Antibody recognition of an acidic and aromatic surface on ClpS

An exposed carboxylate is well solvated by water, and a binder that covers it must offer something in return. The site considered here, on the ATP-dependent Clp protease adapter protein ClpS from Sutterella, poses this problem alongside another: its aspartates lie among tyrosines and nonpolar side chains that call for a close fit. The binder is an antibody Fv, numbered sequentially along each chain. All structures and binding changes here are computational predictions rather than observations.

Target: MTVDSSCGTAAEKERGEERSPDRWMVVFLNDDYTPFDWVIDVLIRIFERTPVDAMTVTRSVHQQGRGIAGVYPRVKALRLVAKCMSEARRDGYPFTCIAVPAEGGGLSL

Starting antibody: VH: QVQLVQSGAEVKKPGSSVKVSCKASGYTETRYGMHWVRQAPGQGLEWIGYIIIRYGFSEYNQNFKDKATITADESTNTAYMELSSLRSEDTAFYFCARLRIRFSYWGQGTTVTVSS VL: DIQLTQSPSSLSASVGDRVTMSCKSSQSLFYKDRGSSFLAWYQQKPGKAPKLLIYWASELQSGVPSRFSGSGSGTDFTLTISSLQPEDIATYYCHQAGYRTTFGGGTKLEIK

Folding the sequences together gives this model.
Amino acid sequence: MTVDSSCGTAAEKERGEERSPDRWMVVFLNDDYTPFDWVIDVLIRIFERTPVDAMTVTRSVHQQGRGIAGVYPRVKALRLVAKCMSEARRDGYPFTCIAVPAEGGGLSL
Amino acid sequence: QVQLVQSGAEVKKPGSSVKVSCKASGYTETRYGMHWVRQAPGQGLEWIGYIIIRYGFSEYNQNFKDKATITADESTNTAYMELSSLRSEDTAFYFCARLRIRFSYWGQGTTVTVSS
Amino acid sequence: DIQLTQSPSSLSASVGDRVTMSCKSSQSLFYKDRGSSFLAWYQQKPGKAPKLLIYWASELQSGVPSRFSGSGSGTDFTLTISSLQPEDIATYYCHQAGYRTTFGGGTKLEIK
Repeated sequence: MTVDSSCGTAAEKERGEERSPDRWMVVFLNDDYTPFDWVIDVLIRIFERTPVDAMTVTRSVHQQGRGIAGVYPRVKALRLVAKCMSEARRDGYPFTCIAVPAEGGGLSL
Repeated sequence: QVQLVQSGAEVKKPGSSVKVSCKASGYTETRYGMHWVRQAPGQGLEWIGYIIIRYGFSEYNQNFKDKATITADESTNTAYMELSSLRSEDTAFYFCARLRIRFSYWGQGTTVTVSS
Repeated sequence: DIQLTQSPSSLSASVGDRVTMSCKSSQSLFYKDRGSSFLAWYQQKPGKAPKLLIYWASELQSGVPSRFSGSGSGTDFTLTISSLQPEDIATYYCHQAGYRTTFGGGTKLEIK
């Protein structure tokens, strides 16, 4: 369970309050063990990325330490993280992803 | 149950190209990478790259980016590796493989011989 | 990229001997959540494809004789054959299957 989520920030109030609690981004965190093909498959199948976007995100995770899998409503973001983490542990990988509230300007991939 | 069957041995002249095939049969997952590995005579195993057959994406060892082109045909569950501008040092066994934490499956190997 | 260095490059021993060979990784392969290291050992006989012997540094693959064992953690790993048999003539490779796969240079095992 991730601990990086936050509620009710000043930035959320400035953007209009009805959007902030509903917009969460899923962040993939780099590790040295999870193979690229697994990460690409998860991004396409679970996070509904196109093959081109999935490869781009995977390279960003490797090169920059993290990458944005997507931005979703809160309930969906949490469900997708849970599914991804469950599959990672089933397959024996230390892979970690987290869901955090999206900040002003919204990130999308 | 899972089998990887490679195309037969090739004898080529310097400067030409060769395309080696690897057909997966049995109950196989196309979302996993199909790897290509080279072994020159008397030498160790050298990773060339992989392709994810389902998505057509490949990644290469930097040393092979200008030498090898890896493609696939999902309808036949077949991966291909083409080697261009062949030189005598490209003489080797070439293997396709599925490489996972708890298991691996390897093709029988394809000998490519480059001689004049 | 993770580099794997094997030693010795070749080794000669008699049937019945205890044989050990080494693999060193340029980076730790230890995964804390599992409590083990992400390293495999392969056997390759002449003219054949490599065969997986050991995964997660010490776990014996199904169908592999119990005289084979793996040990070590982090960066230093050992493959041991407790009593060498004639059919063990092969080259042995360590392997890590992380985001970019790499093999060690191999240890060629011969029988005196």

At the outset, the heavy chain faces the target helix carrying Asp37 and Asp41, while the light chain meets the loops around target Tyr33 and Pro94. Each variant is compared with the parent, meaning the best design so far.

The first variant changes heavy-chain tyrosine 55 to tryptophan, heavy-chain arginine 100 to tyrosine and light-chain phenylalanine 30 to asparagine, and predicted binding is looser. In the parent, these residues respectively hydrogen-bond to target Asp41, form a salt bridge with target Asp37 and make a backbone hydrogen bond to target Tyr33. The variant has no reliable pose, so losing polar partners for the aspartates is only a possible cause.

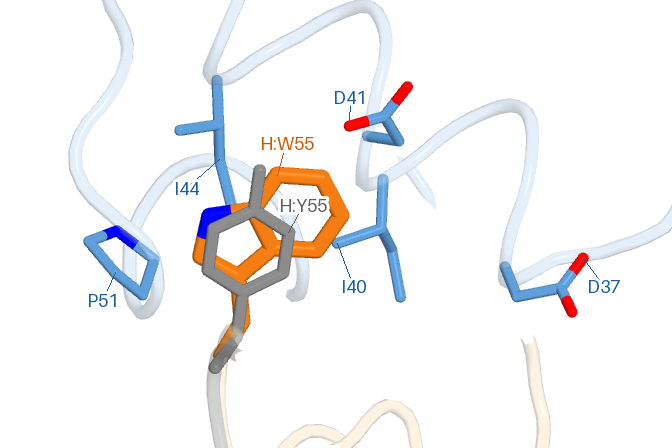
Heavy-chain tyrosine 55 to tryptophan, overlaid on the parent's pose near target Asp37, Asp41 and Ile44, with the old side chain gray, the new orange and the target blue. Each close-up shows one of several predicted models, with close polar atoms joined by dashes; some don't hold up in repeat predictions, and the text doesn't count them.

The consequence of heavy-chain tyrosine 55 to methionine with light-chain glycine 98 to tryptophan is weakened binding in the model. Methionine lacks the hydroxyl that reaches target Asp41, and tryptophan adds bulk where glycine grazes target Asp32, Tyr33 and Pro35. Either could matter, but the complex is too uncertain to tell.

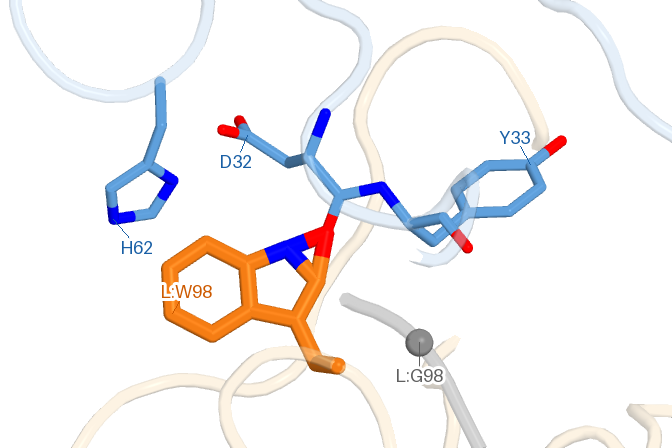
Light-chain glycine 98 to tryptophan, with target Asp32, Tyr33 and His62.

With heavy-chain glycine 33 to tyrosine, heavy-chain tyrosine 55 to tryptophan and light-chain tyrosine 31 to histidine, predicted affinity comes out behind the parent's. The glycine's backbone hydrogen-bonds to target Asp37, an approach that a ring might obstruct, and light-chain Tyr31 rests on target Tyr93 and Pro94. No dependable pose emerges to separate the effects.

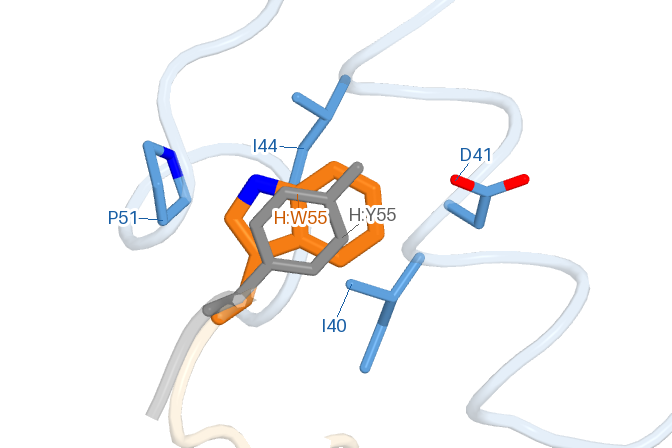
Heavy-chain tyrosine 55 to tryptophan, overlaid on the parent's pose beside target Ile40, Asp41, Ile44 and Pro51.

Heavy-chain tyrosine 32 to histidine with light-chain serine 28 to valine produces about equivalent computed binding. Histidine, like tyrosine, only brushes target Asp37. Valine keeps serine's hydrogen bond to target Tyr33, understandably, since it comes from the backbone. The parent stays.

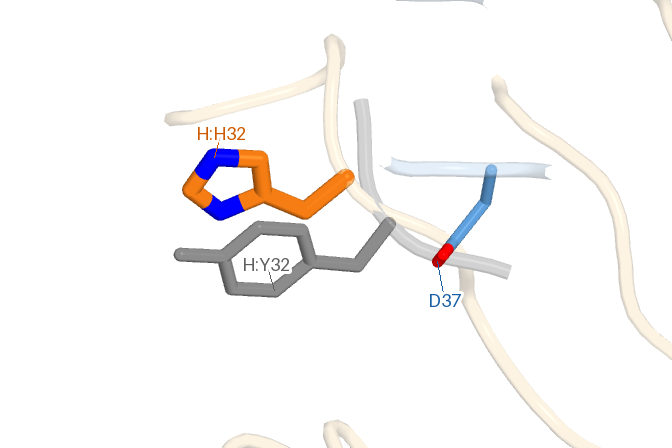
Heavy-chain tyrosine 32 to histidine, beside target Asp37.

Light-chain phenylalanine 38 to tyrosine, made alone, weakens predicted binding. Phenylalanine lies against target Tyr33, and the substitution adds only a hydroxyl. The variant cannot be placed with confidence, so its contacts offer no explanation.

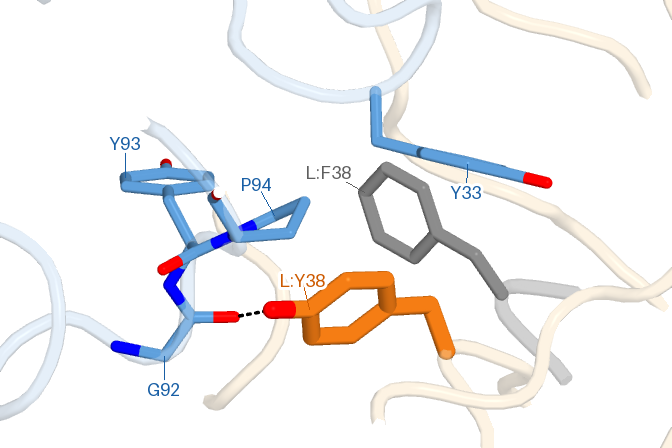
Light-chain phenylalanine 38 to tyrosine, with target Tyr33, Gly92, Tyr93 and Pro94.

The predicted affinity of the heavy-chain tyrosine 32 to arginine variant comes out ahead. Where tyrosine skims target Asp37, arginine forms a salt bridge with it, lies against Trp38 and hydrogen-bonds to Tyr93. A long, cationic side chain evidently suits this acidic spot, even though heavy-chain Arg31, Glu59 and Arg100 lose their salt bridges. This variant becomes the parent.

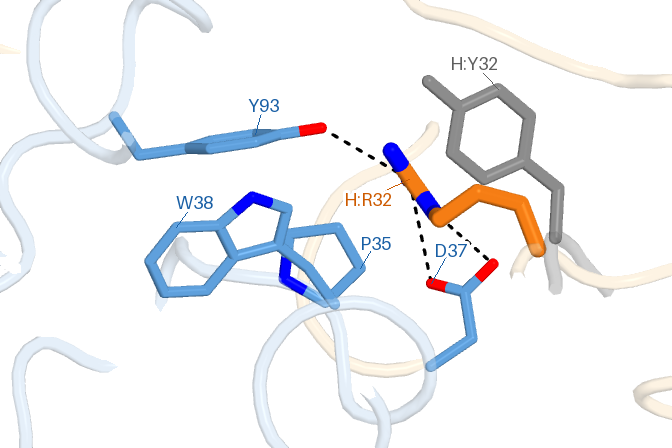
Heavy-chain tyrosine 32 to arginine, among target Pro35, Asp37, Trp38 and Tyr93.

Heavy-chain arginine 31 to histidine with light-chain glycine 98 to glutamine produces much looser predicted binding. Arginine lies against target Asp41 and Arg45, whereas histidine is shorter and largely neutral. Glutamine may crowd target Tyr33 and Pro35, which glycine just reaches. Without a credible pose, both explanations are conjecture.

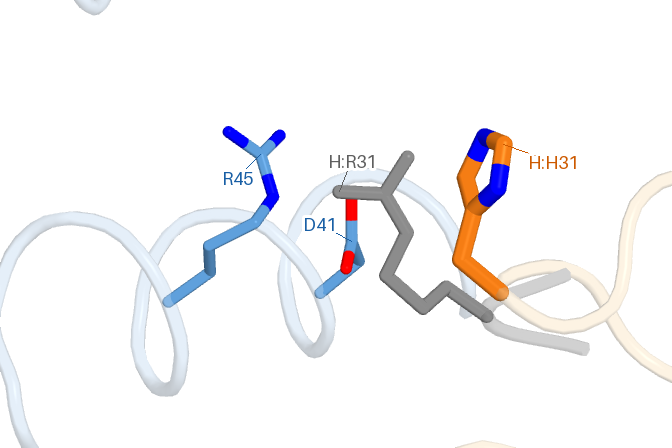
Heavy-chain arginine 31 to histidine, near target Asp41 and Arg45.

The consequence of light-chain phenylalanine 30 to tyrosine is essentially preserved binding in the model. Both residues hydrogen-bond to target Tyr33 through the backbone, which suggests the added hydroxyl has little to do. Heavy-chain Arg31 regains its salt bridge with target Asp41 without evident benefit, and the parent is retained.

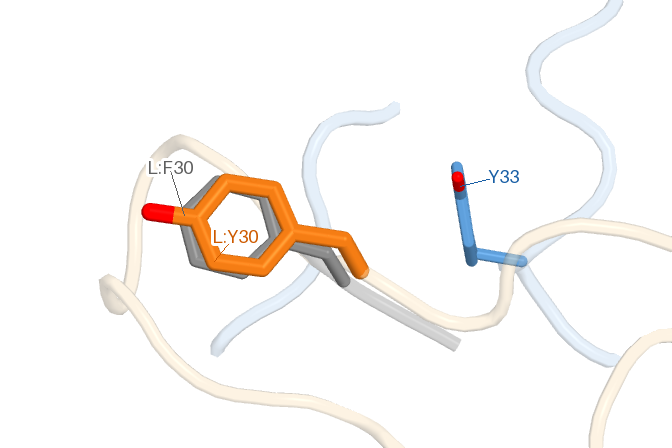
Light-chain phenylalanine 30 to tyrosine, beside target Tyr33.

With heavy-chain arginine 32 to leucine and heavy-chain isoleucine 52 to lysine, predicted affinity falls far behind. Leucine cannot reproduce the salt bridge to target Asp37, and lysine puts a charge where isoleucine packs against target Asp37 and Ile40. Both are plausible liabilities, though the variant's pose is unresolved.

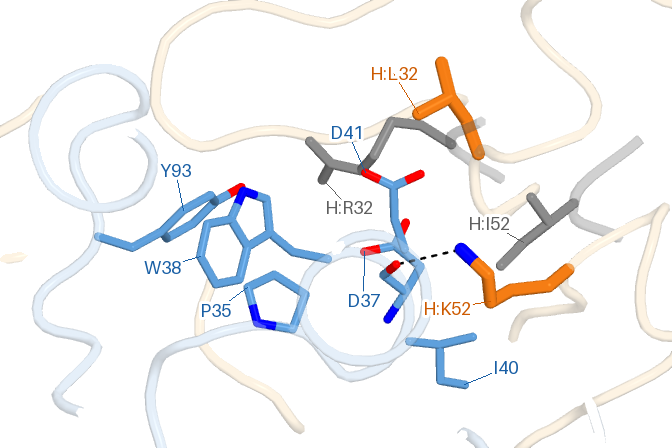
Heavy-chain arginine 32 to leucine and isoleucine 52 to lysine, with target Asp37, Trp38, Ile40 and Tyr93.

Light-chain phenylalanine 38 to tyrosine with light-chain tyrosine 99 to arginine produces tighter predicted binding. The old Tyr99 packs against target Phe36 and His62. Arginine keeps contact with Phe36 and adds hydrogen bonds to target Asn30 and the backbone of Asp31, Asp32 and Thr34, a loop whose oxygens suit a donor-rich residue. The new Tyr38 still rests on target Tyr33. Since that substitution was unfavorable alone, albeit in an earlier parent, arginine is the likelier source of the gain. Both are carried forward.

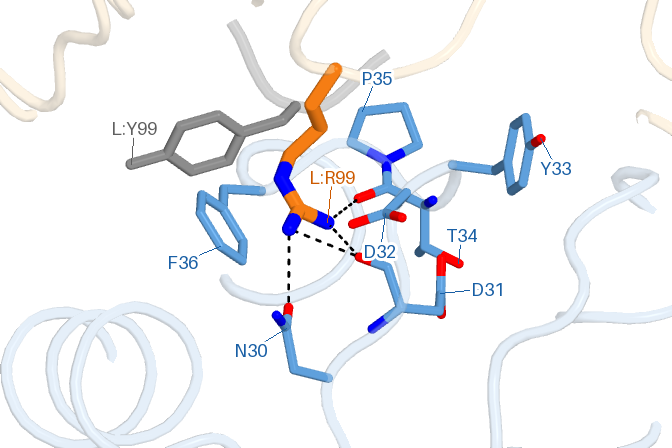
Light-chain tyrosine 99 to arginine, along the target segment from Asn30 to Phe36.

The consequence of heavy-chain leucine 99 to arginine, heavy-chain isoleucine 101 to histidine and light-chain aspartate 33 to glutamate is strengthened predicted binding. Neither old heavy-chain residue has a steady contact in the parent. Histidine now packs against target Tyr33, Gly92 and Tyr93 and hydrogen-bonds to Tyr33 and the Asp91 backbone, while arginine only skims the target. Glutamate trades aspartate's salt bridge with target Arg89 for contact with Pro94. The pose also shifts, which makes credit hard to assign. All three enter the parent.

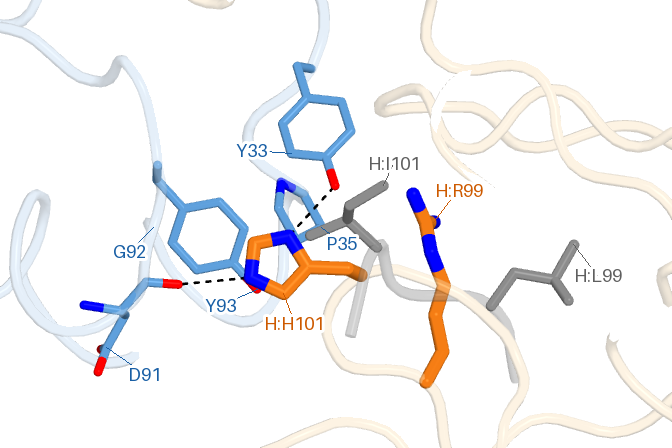
Heavy-chain isoleucine 101 to histidine and leucine 99 to arginine, with target Tyr33, Pro35, Asp91, Gly92 and Tyr93.

The predicted affinity of the variant with heavy-chain histidine 101 to isoleucine and light-chain glutamine 61 to lysine comes out far behind. Isoleucine still lies against target Asp91, Gly92 and Tyr93 but cannot make histidine's hydrogen bonds. Light-chain position 61 has no steady contact either way, so loss of the polar ring is the more probable cause.

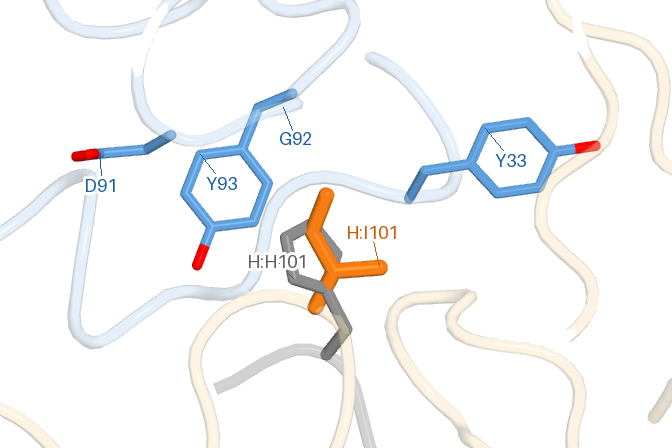
Heavy-chain histidine 101 to isoleucine, with target Tyr33, Asp91, Gly92 and Tyr93.

Heavy-chain arginine 31 to lysine with heavy-chain arginine 102 to glycine produces tighter binding in the model. The parent's Arg31 touches target Asp41 but sits near the like charge of target Arg45. Lysine forms a salt bridge with Asp41 without that close approach. Heavy-chain Tyr55 also gains packing on target Ile40, Pro51 and Met55. Position 102 makes no steady contact, although glycine could act through loop shape. Both substitutions are kept.

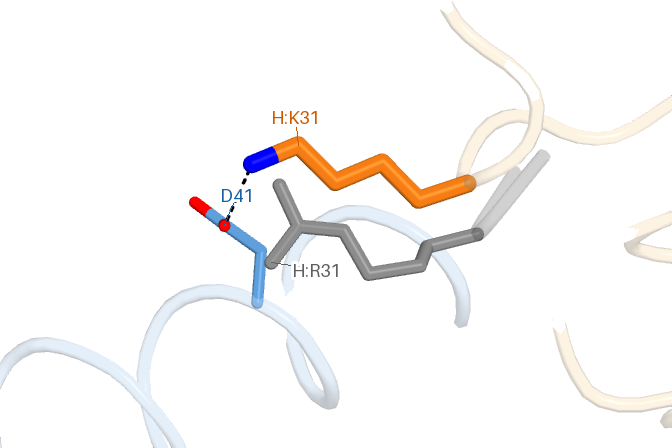
Heavy-chain arginine 31 to lysine beside target Asp41, with the old binder overlaid on the new pose.

The consequence of heavy-chain lysine 31 to glutamate with light-chain tryptophan 56 to phenylalanine is weakened predicted binding. Charge reversal removes the salt bridge to target Asp41, and neighboring heavy-chain Arg32 loses its own to Asp37. Phenylalanine touches target Gly92, giving up tryptophan's hydrogen bond to Tyr33 and its packing on Tyr33 and Pro94. Either substitution could account for the decline.

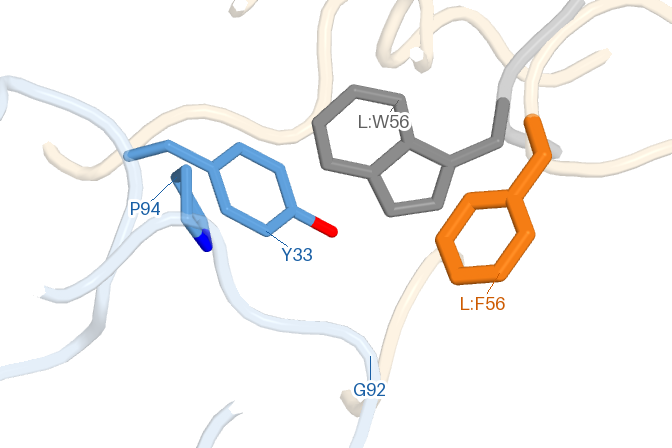
Light-chain tryptophan 56 to phenylalanine, with target Tyr33, Gly92 and Pro94.

With heavy-chain arginine 32 to glutamine and heavy-chain tyrosine 55 to leucine, computed affinity comes out far behind. Glutamine has no charge to pair with target Asp37, and leucine may be too small to replace a ring spanning target Ile40, Ile44, Pro51 and Met55. No trustworthy pose is available to test either inference.

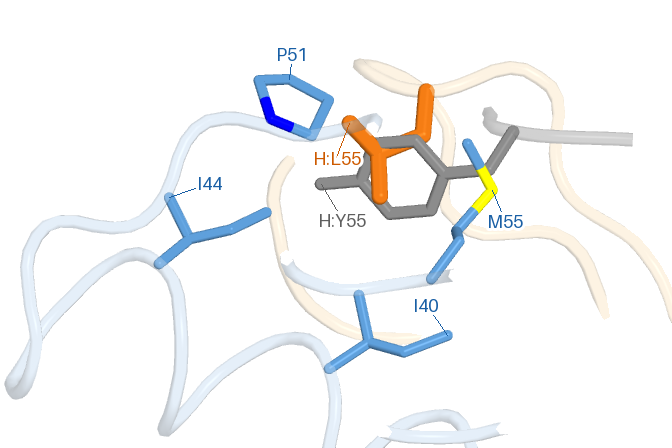
Heavy-chain tyrosine 55 to leucine, among target Ile40, Ile44, Pro51 and Met55.

Light-chain tyrosine 31 to phenylalanine with light-chain glycine 98 to leucine produces much looser predicted binding. Phenylalanine keeps contact with target Pro94 but loses tyrosine's hydrogen bond to the Asp32 backbone. Both new residues press on target Tyr33, while light-chain Trp56 loses its hold there. The missing hydroxyl and crowding around Tyr33 may both contribute.

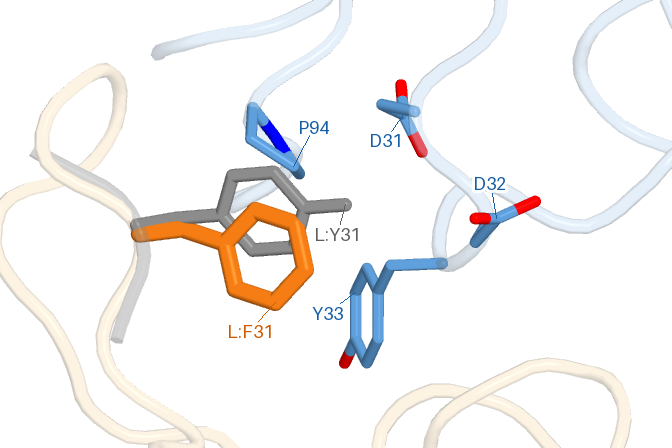
Light-chain tyrosine 31 to phenylalanine, with target Asp31, Asp32, Tyr33 and Pro94.

The best design is therefore the parent established by heavy-chain Lys31 and Gly102. It also carries heavy-chain Arg32, Arg99 and His101 and light-chain Glu33, Tyr38 and Arg99. Its interface is modelled with confidence, and it is predicted to bind far better than the starting antibody.

Final antibody: VH: QVQLVQSGAEVKKPGSSVKVSCKASGYTETKRGMHWVRQAPGQGLEWIGYIIIRYGFSEYNQNFKDKATITADESTNTAYMELSSLRSEDTAFYFCARRRHGFSYWGQGTTVTVSS VL: DIQLTQSPSSLSASVGDRVTMSCKSSQSLFYKERGSSYLAWYQQKPGKAPKLLIYWASELQSGVPSRFSGSGSGTDFTLTISSLQPEDIATYYCHQAGRRTTFGGGTKLEIK

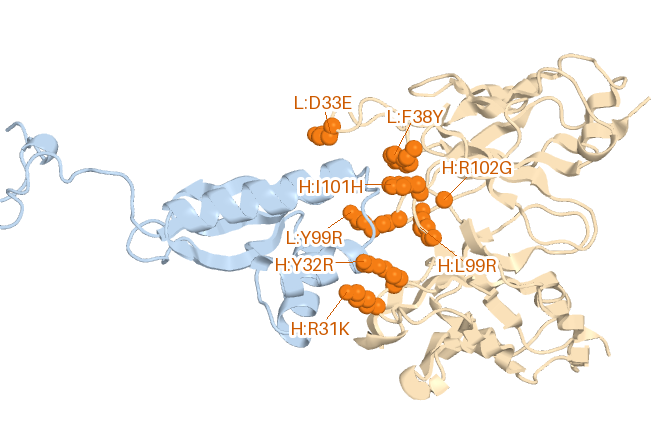
The final complex, with the target pale blue, the antibody pale orange and side chains that differ from the start as orange spheres.

The predictions favor well-placed cations against this target: heavy-chain Lys31 at Asp41, heavy-chain Arg32 at Asp37, and light-chain Arg99 along the loop from Asn30 to Thr34. Around target Tyr33 and the stretch from Asp91 to Pro94, they favor rings that also hydrogen-bond, namely heavy-chain His101 and light-chain Tyr31 and Trp56. Heavy-chain Tyr55 and Phe57 supply aromatic cover for the nonpolar patch around target Ile40 and Met55.

The changes to avoid are inferred mostly from combined substitutions. Predicted binding suffers in variants that remove or reverse the charges at heavy-chain positions 31 and 32, strip the rings of their hydrogen-bond donors, replace heavy-chain Tyr55, or put bulky side chains in place of heavy-chain Gly33 or light-chain Gly98.